Engineer: The target is a DUF2383 domain-containing protein from Clostridia, with this sequence: MEEKNLKILKEIHKGTVMGMNSISFVAEKLDDNELKDNLSFQYTQYGQVMDRVNKLYENYGEIPEEKNIMNKVMGWTGVQMNTINDKSPSKIAEIMIEGTTMGIIEGRKLINHEADQASKDVRDLLNNFVTFQENNVEQLKKFL

The starting minibinder is: MKKKTKDEKFRIKQLKRHARMFLKYLKKTGADEDDEGVKSRIRFYRYLFKKHGLDFDEFKKEQ

The predicted pose of the binder on its target:
Amino acid sequence: MEEKNLKILKEIHKGTVMGMNSISFVAEKLDDNELKDNLSFQYTQYGQVMDRVNKLYENYGEIPEEKNIMNKVMGWTGVQMNTINDKSPSKIAEIMIEGTTMGIIEGRKLINHEADQASKDVRDLLNNFVTFQENNVEQLKKFL
Amino acid sequence: MKKKTKDEKFRIKQLKRHARMFLKYLKKTGADEDDEGVKSRIRFYRYLFKKHGLDFDEFKKEQ
């Protein structure tokens, strides 16, 4: 029971850090525009998830080691941005959709396979985490 | 007119909190500030702070 809660919280935290890192990396390649505003808002959404994750860790008696999570300064998004020449808003939206969809898939696997053995508050956060990413993908499609 | 709503004040608190965690991480790990990923995050925090009328470099000195 507690092991399932901690496993799910760790995955949400990891995905949140990776999402925030990805946004910062691609946003700096954008001029001030509507896509950059959208990504900045997503960054604050991930921040809210991070606060919820940290509060729930307090309930289950484990404090995440920030150094283990934040050591990843180049992830999948960074590799994509270093590989392509096209840095248009449309291409950046495409990269962000792909990266966000990978996080959605991992979250859905947790919902389908692991979450029924977790506490309600952890399940609610996991569902919220997946749902807001799905909404973000829908918003990003408008920039393609 | 730079009056801030309750919602914006909350978002600023979150932003500062996450910026502080990032800066503590850099100091604790001895992360290389010449790393492109680190520089990108610092520049993005500058941008986010500026959107709220705040100065990230002043915030950083206080940490």

Analyst: All structures, and all verdicts on whether binding rises, falls or holds, are computed rather than measured.

Engineer: What does Q14W, in the binder's first helix, do?

Analyst: It gives a far poorer predicted binder than the starting design, which remains the reference. Q14 only grazes target T44, Q48 and D51, and with tryptophan the binder cannot be placed reliably. The large ring may fit badly against that polar patch.

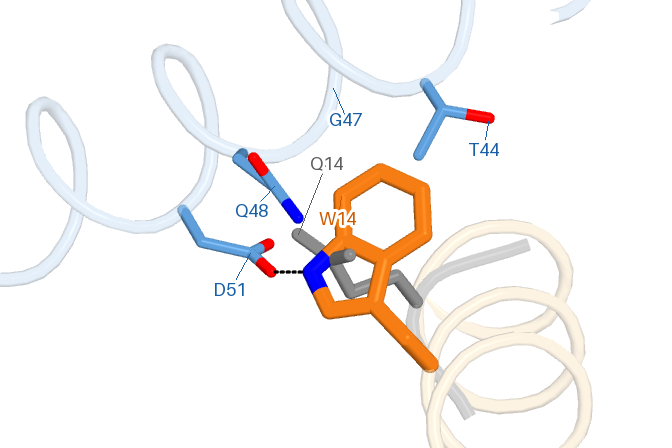
Q14W, with the old side chain gray, the new one orange, and target T44, G47, Q48 and D51 blue. Only one of the repeated predictions is pictured each time, with dashes for its possible hydrogen bonds; the text goes by what most predictions agree on, which may be fewer bonds.

Engineer: And F44L, in the second helix?

Analyst: That design underperforms in silico, so F44 stays. The phenylalanine nestles against target I23, S24, A27, S40 and Y43, while the leucine version has no dependable modelled position. Leucine is also hydrophobic, but probably cannot cover this surface as a broad, flat ring does.

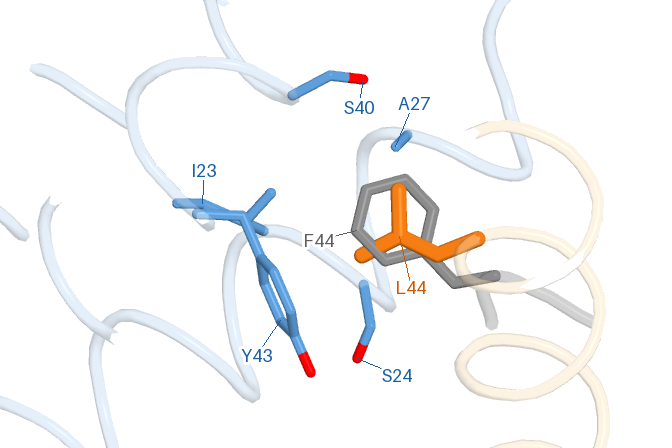
F44L beside target I23, S24, A27, S40 and Y43.

Engineer: How does H18Y, in the first helix, fare?

Analyst: It is a poorer predicted binder and is dropped. H18 rests against target G47 and M50 and hydrogen-bonds to D51. With tyrosine the complex is uncertain. Perhaps the compact histidine can lie close to the target helix and reach the aspartate in a way the longer tyrosine cannot.

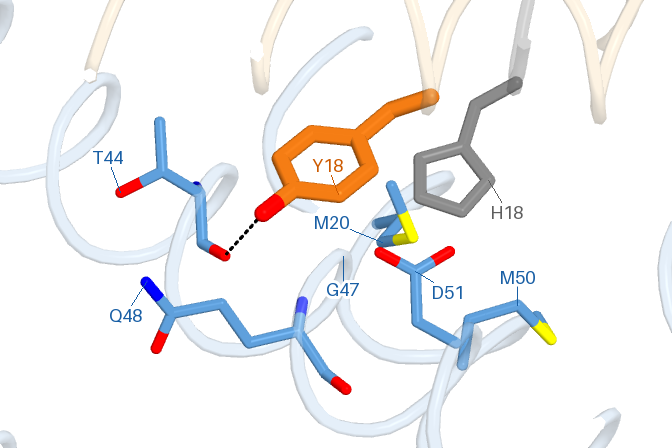
H18Y with target residues including G47, M50 and D51.

Engineer: What about S40P, in the binder's second helix?

Analyst: It outperforms the reference in silico and takes its place. The serine hydrogen-bonds to target E28 and the backbone of S24. Proline trades those bonds for packing against target S24 and F25, and binder M21 gains contact with target D51. A nonpolar ring plausibly suits the neighboring phenylalanine, and proline's rigidity may be tolerated this early in a helix.

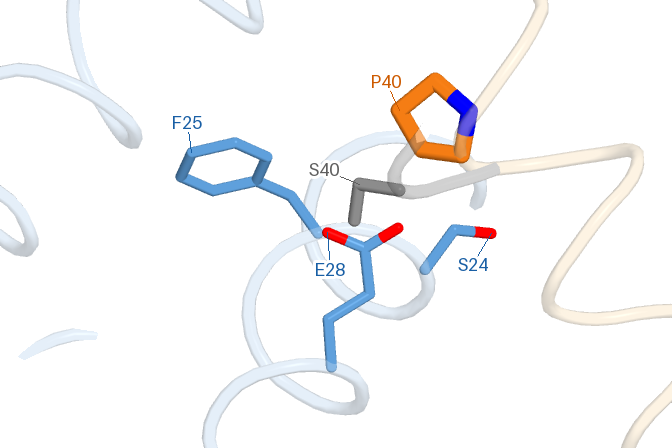
S40P beside target S24, F25 and E28.

Engineer: With P40 in place, what does F44L do?

Analyst: It yields a far poorer predicted binder, and F44 is retained. Leucine still meets target S24 and Y43 but loses I23, A27 and S40, supporting the idea that it covers too little. Binder M21 also loses target M50 and D51, and binder R41 no longer leans on target N21. New hydrogen bonds, from binder H18 to the target's G47 backbone and binder Y47 to target D37, apparently do not compensate.

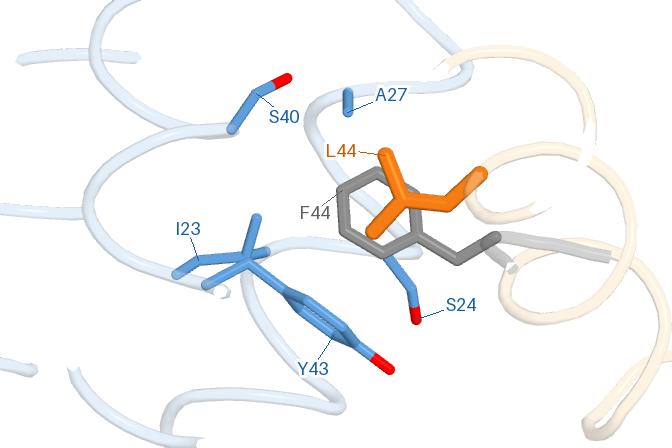
F44L shown with target I23, S24, A27, S40 and Y43.

Engineer: How does Y47W, further along that helix, compare?

Analyst: It underperforms by a wide margin in silico and is discarded. In the reference, Y47 lies against target K36. Tryptophan keeps that contact, adds target D32 and S40, and hydrogen-bonds to D32. Binder H18 and Y25 gain hydrogen bonds to the target backbone at G47 and M70 respectively, and binder K28 forms a salt bridge with target E65. These gains leave the result unexplained.

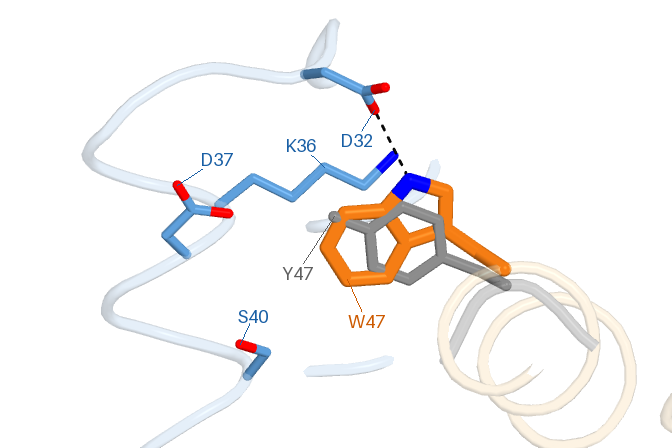
Y47W beside target D32, K36, D37 and S40.

Engineer: What happens with Y45F, also in the second helix?

Analyst: The design is a much poorer predicted binder, so Y45 stays. That tyrosine both touches and hydrogen-bonds to target Y43, and with phenylalanine no trustworthy arrangement emerges. Since the replacement removes only the hydroxyl, the hydrogen bond is likely important.

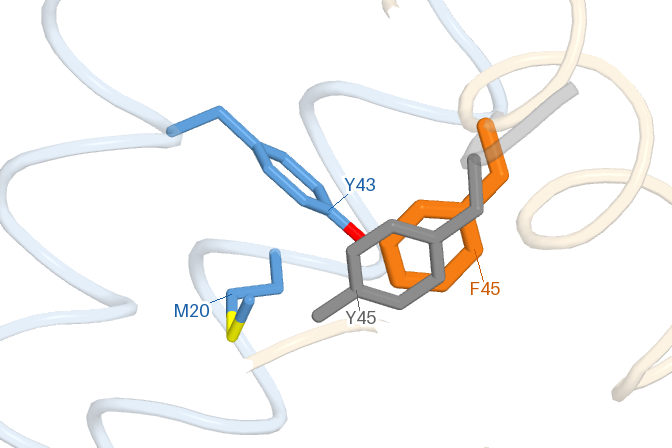
Y45F beside target M20 and Y43.

Engineer: And Y47K?

Analyst: It underperforms heavily in silico, leaving the reference unchanged. Where the lysine design would sit is unclear, but it replaces a ring lying along target K36 with a positive charge. Repulsion could contribute, although that would not account for the tryptophan result.

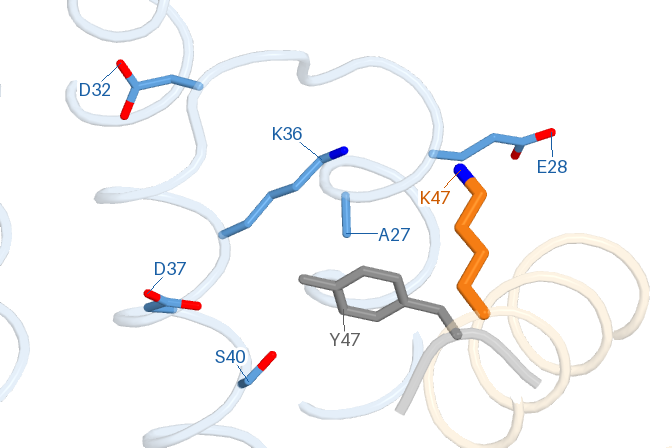
Y47K with target residues including D32, K36 and D37.

Engineer: What does T29E, in the first helix, do?

Analyst: It makes a better predicted binder, and the reference now carries S40P and T29E. Just before this replacement, T29 has no consistent contact with the target. Glutamate reaches target E65 and hydrogen-bonds to the backbone of E66 and K67. A target loop runs into a helix here, so the carboxylate probably accepts bonds from exposed backbone NH groups, despite the acidic side chains nearby.

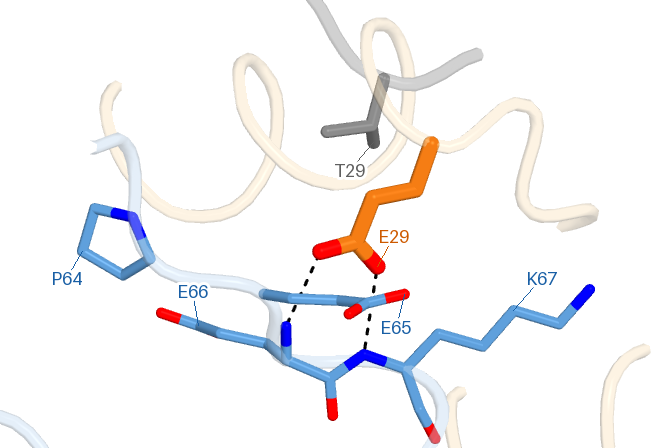
T29E beside target P64, E65, E66 and K67.

Engineer: How about M21Y, in the same helix?

Analyst: That is a far poorer predicted binder, and M21 is kept. Methionine brushes target M50, D51 and N54, whereas tyrosine skims N54 and I63. The binder shifts, losing the salt bridge from its D35 to target K67 and the hydrogen bond from its G37 backbone to target N21. The stiff ring may force a displacement that flexible methionine avoids.

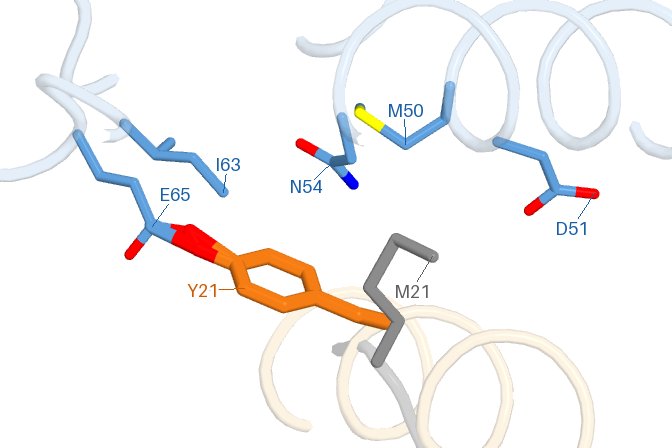
M21Y with target residues including M50, D51, N54 and I63.

Engineer: What if the binder's charge is reversed with E29R?

Analyst: The design greatly underperforms in silico, so E29 stays. Arginine still touches target E65, but the hydrogen bonds to the E66 and K67 backbone disappear. Its side chain cannot accept such bonds, which suggests that they matter more here than a charge opposite to that of E65.

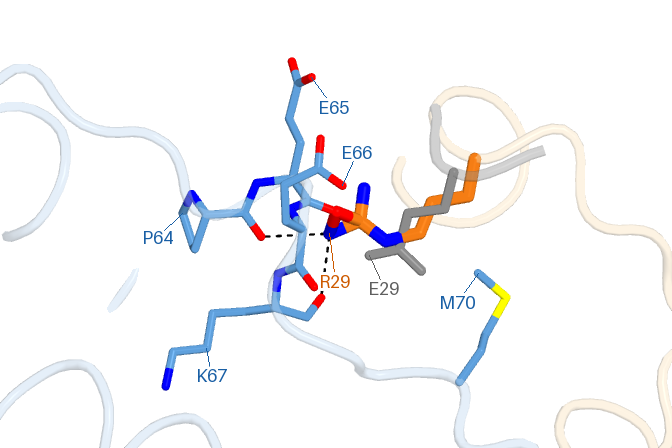
E29R with target residues including E65, E66 and K67.

Engineer: What comes of R41Q, in the second helix?

Analyst: A much poorer predicted binder, which is set aside. R41 stretches across target M20, N21, S24 and Y43 and hydrogen-bonds to Y43. The glutamine design cannot be positioned with confidence. Its shorter, neutral side chain may be unable to span that surface while keeping the bond.

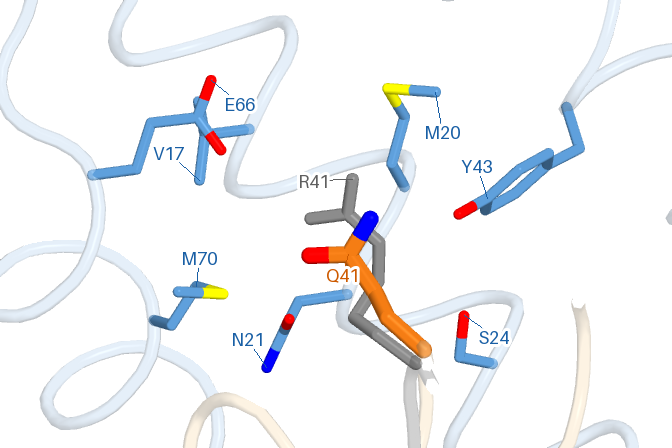
R41Q laid onto the earlier design's pose, with target residues including M20, N21, S24 and Y43.

Engineer: And P40T in the binder?

Analyst: It underperforms sharply in silico, and proline remains. P40 now contacts target S24, F25 and M74, while threonine misses M74. Binder F22 also loses target M70, binder Y25 loses target E66, and binder D35 loses its salt bridge with target K67. Since proline is favored over both serine and threonine, its rigid ring may help seat the surrounding interface.

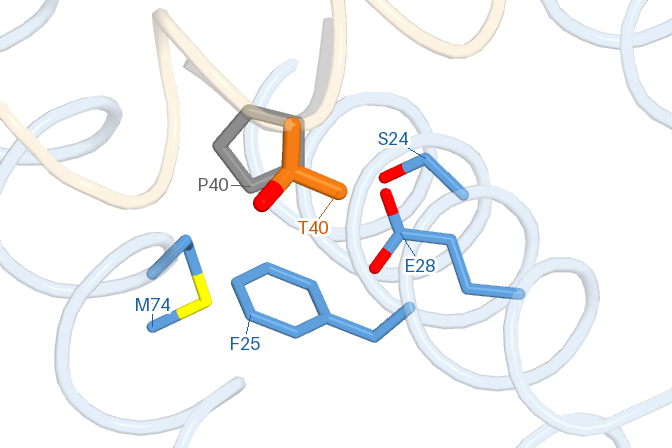
P40T beside target S24, F25, E28 and M74.

Engineer: How does Y45L fare?

Analyst: It is a far poorer predicted binder and is not kept. Leucine has neither the ring nor the hydroxyl that Y45 presents to target Y43, and the modelled complex is unreliable. Together with Y45F, this suggests that hydrophobic bulk alone is insufficient here.

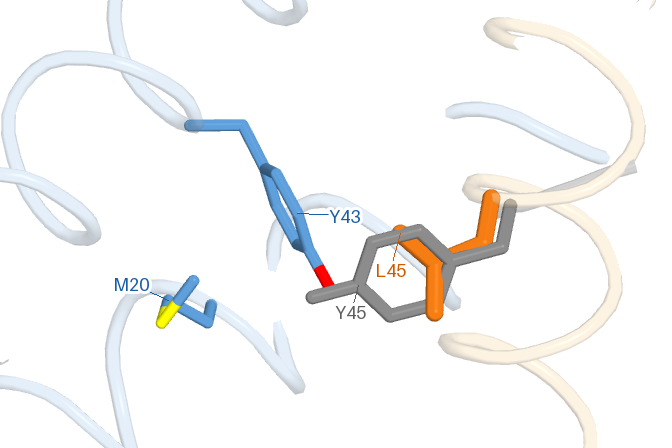
Y45L laid onto the earlier design's pose, beside target M20 and Y43.

Engineer: What about R41E?

Analyst: In silico it underperforms severely, so R41 stays. No clear binding arrangement is predicted. Like glutamine, glutamate probably lacks arginine's reach across target M20, N21, S24 and Y43. Both replacements also remove the positive charge, so the effects of length and charge cannot be separated.

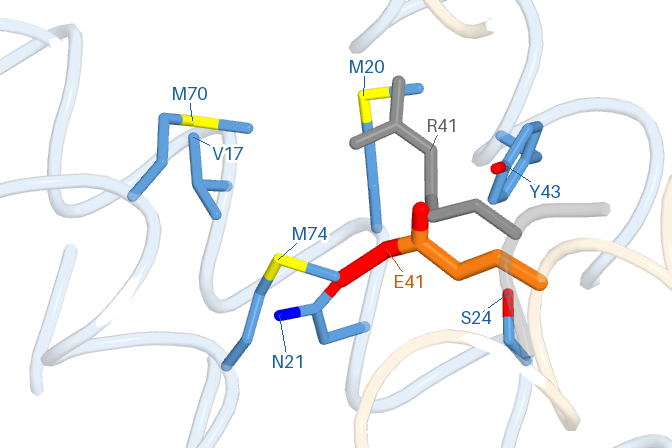
R41E with target residues including M20, N21, S24 and Y43.

Engineer: What does E29Y do?

Analyst: It gives a poorer predicted binder, and the reference holds. Tyrosine leans on target K67 but lacks glutamate's E65 contact and backbone hydrogen bonds. Binder F22, D35 and G37 also lose their links to target M70, K67 and N21, respectively. Again, simple contact seems a weak substitute for the carboxylate's bonds.

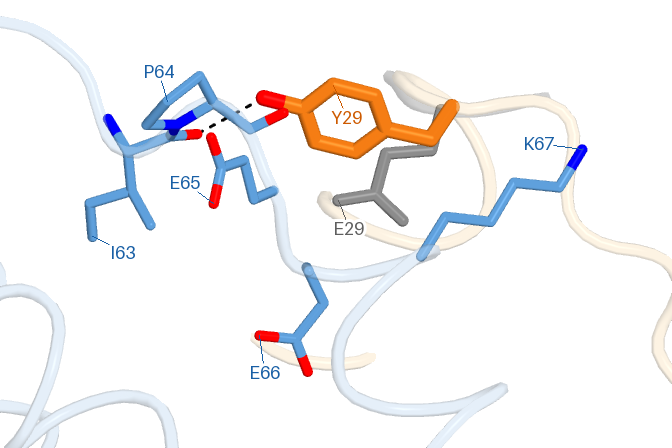
E29Y with target residues including E65, E66 and K67.

Engineer: And F44V?

Analyst: That design underperforms by a large margin in silico and is dropped. Its placement on the target is unresolved. Valine is smaller than leucine and so presumably covers even less of the patch formed by target I23, S24, A27, S40 and Y43. Its branching near the backbone also tends to suit helices poorly.

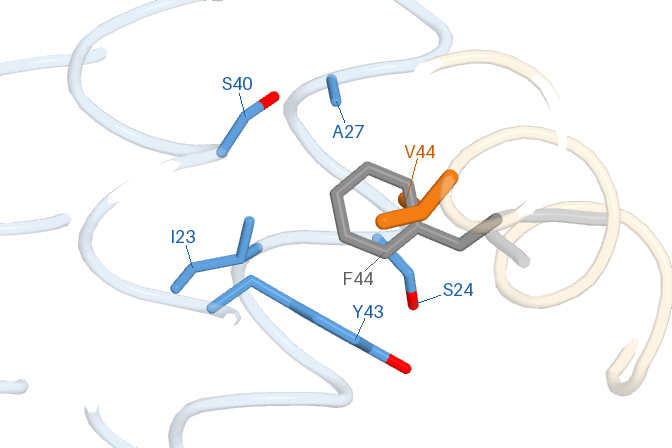
F44V beside target I23, S24, A27, S40 and Y43.

Engineer: How does Y25M, in the first helix, compare?

Analyst: It is a better predicted binder and becomes the reference. Y25 hydrogen-bonds to target N54 and rests against E66. Methionine gives up the bond, keeps E66 and picks up target M70. Meanwhile binder F22 loses M70, and binder E29 comes close to the like charge of target E65. A flexible, nonpolar fit against M70 may outweigh those costs.

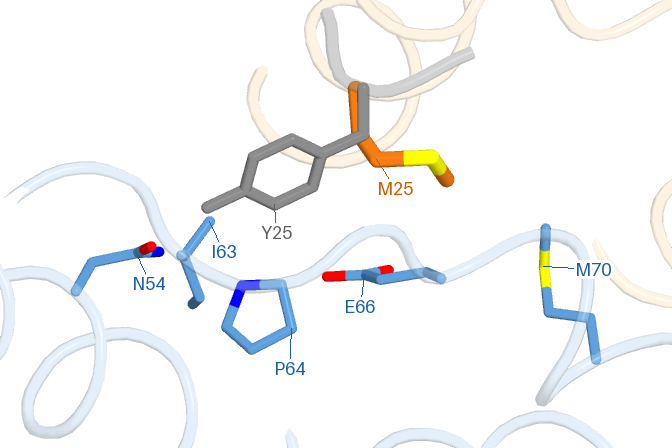
Y25M with target residues including N54, E66 and M70.

Engineer: Which design is best overall?

Analyst: The one carrying S40P, T29E and Y25M, a far better predicted binder than the start, with a confidently modelled interface. Its sequence is: MKKKTKDEKFRIKQLKRHARMFLKMLKKEGADEDDEGVKPRIRFYRYLFKKHGLDFDEFKKEQ

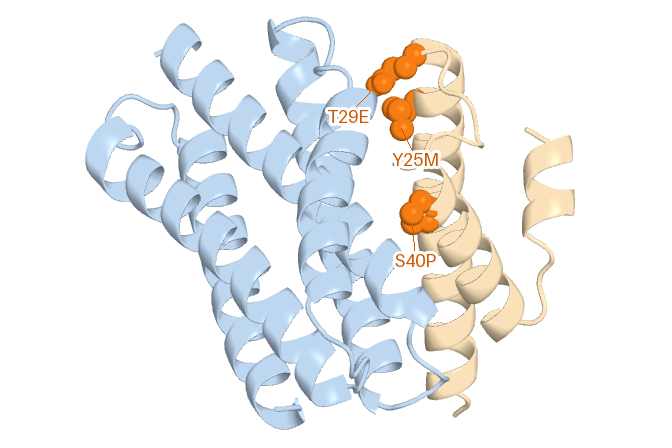
The whole final complex, with the target pale blue, the binder pale orange and the side chains that differ from the start as orange spheres.

Engineer: What does this target want from a binder?

Analyst: On the binder's second helix, the predictions favor proline at 40 against target F25 and M74, and a cluster around target Y43: a long arginine at 41, a broad phenylalanine at 44 and a tyrosine, hydroxyl included, at 45. They also favor tyrosine at 47, beside target D32 and K36.

On the first helix, they favor a compact histidine at 18 bonding to target D51, flexible methionines at 21 and 25 against target M50 and M70, and glutamate at 29 for the target's E66 and K67 backbone. Binder R17, K28, R43 and K51 form modelled salt bridges with target D51, E62, E28 and D37, respectively, though no replacement tests them.

The predictions argue against bulkier aromatics at binder positions 14, 18, 21 and 47, smaller side chains at 41, 44 and 45, threonine at 40, lysine at 47, and arginine or tyrosine at 29. Overall they appear to favor matching shape and well-placed hydrogen bonds over simply adding contacts.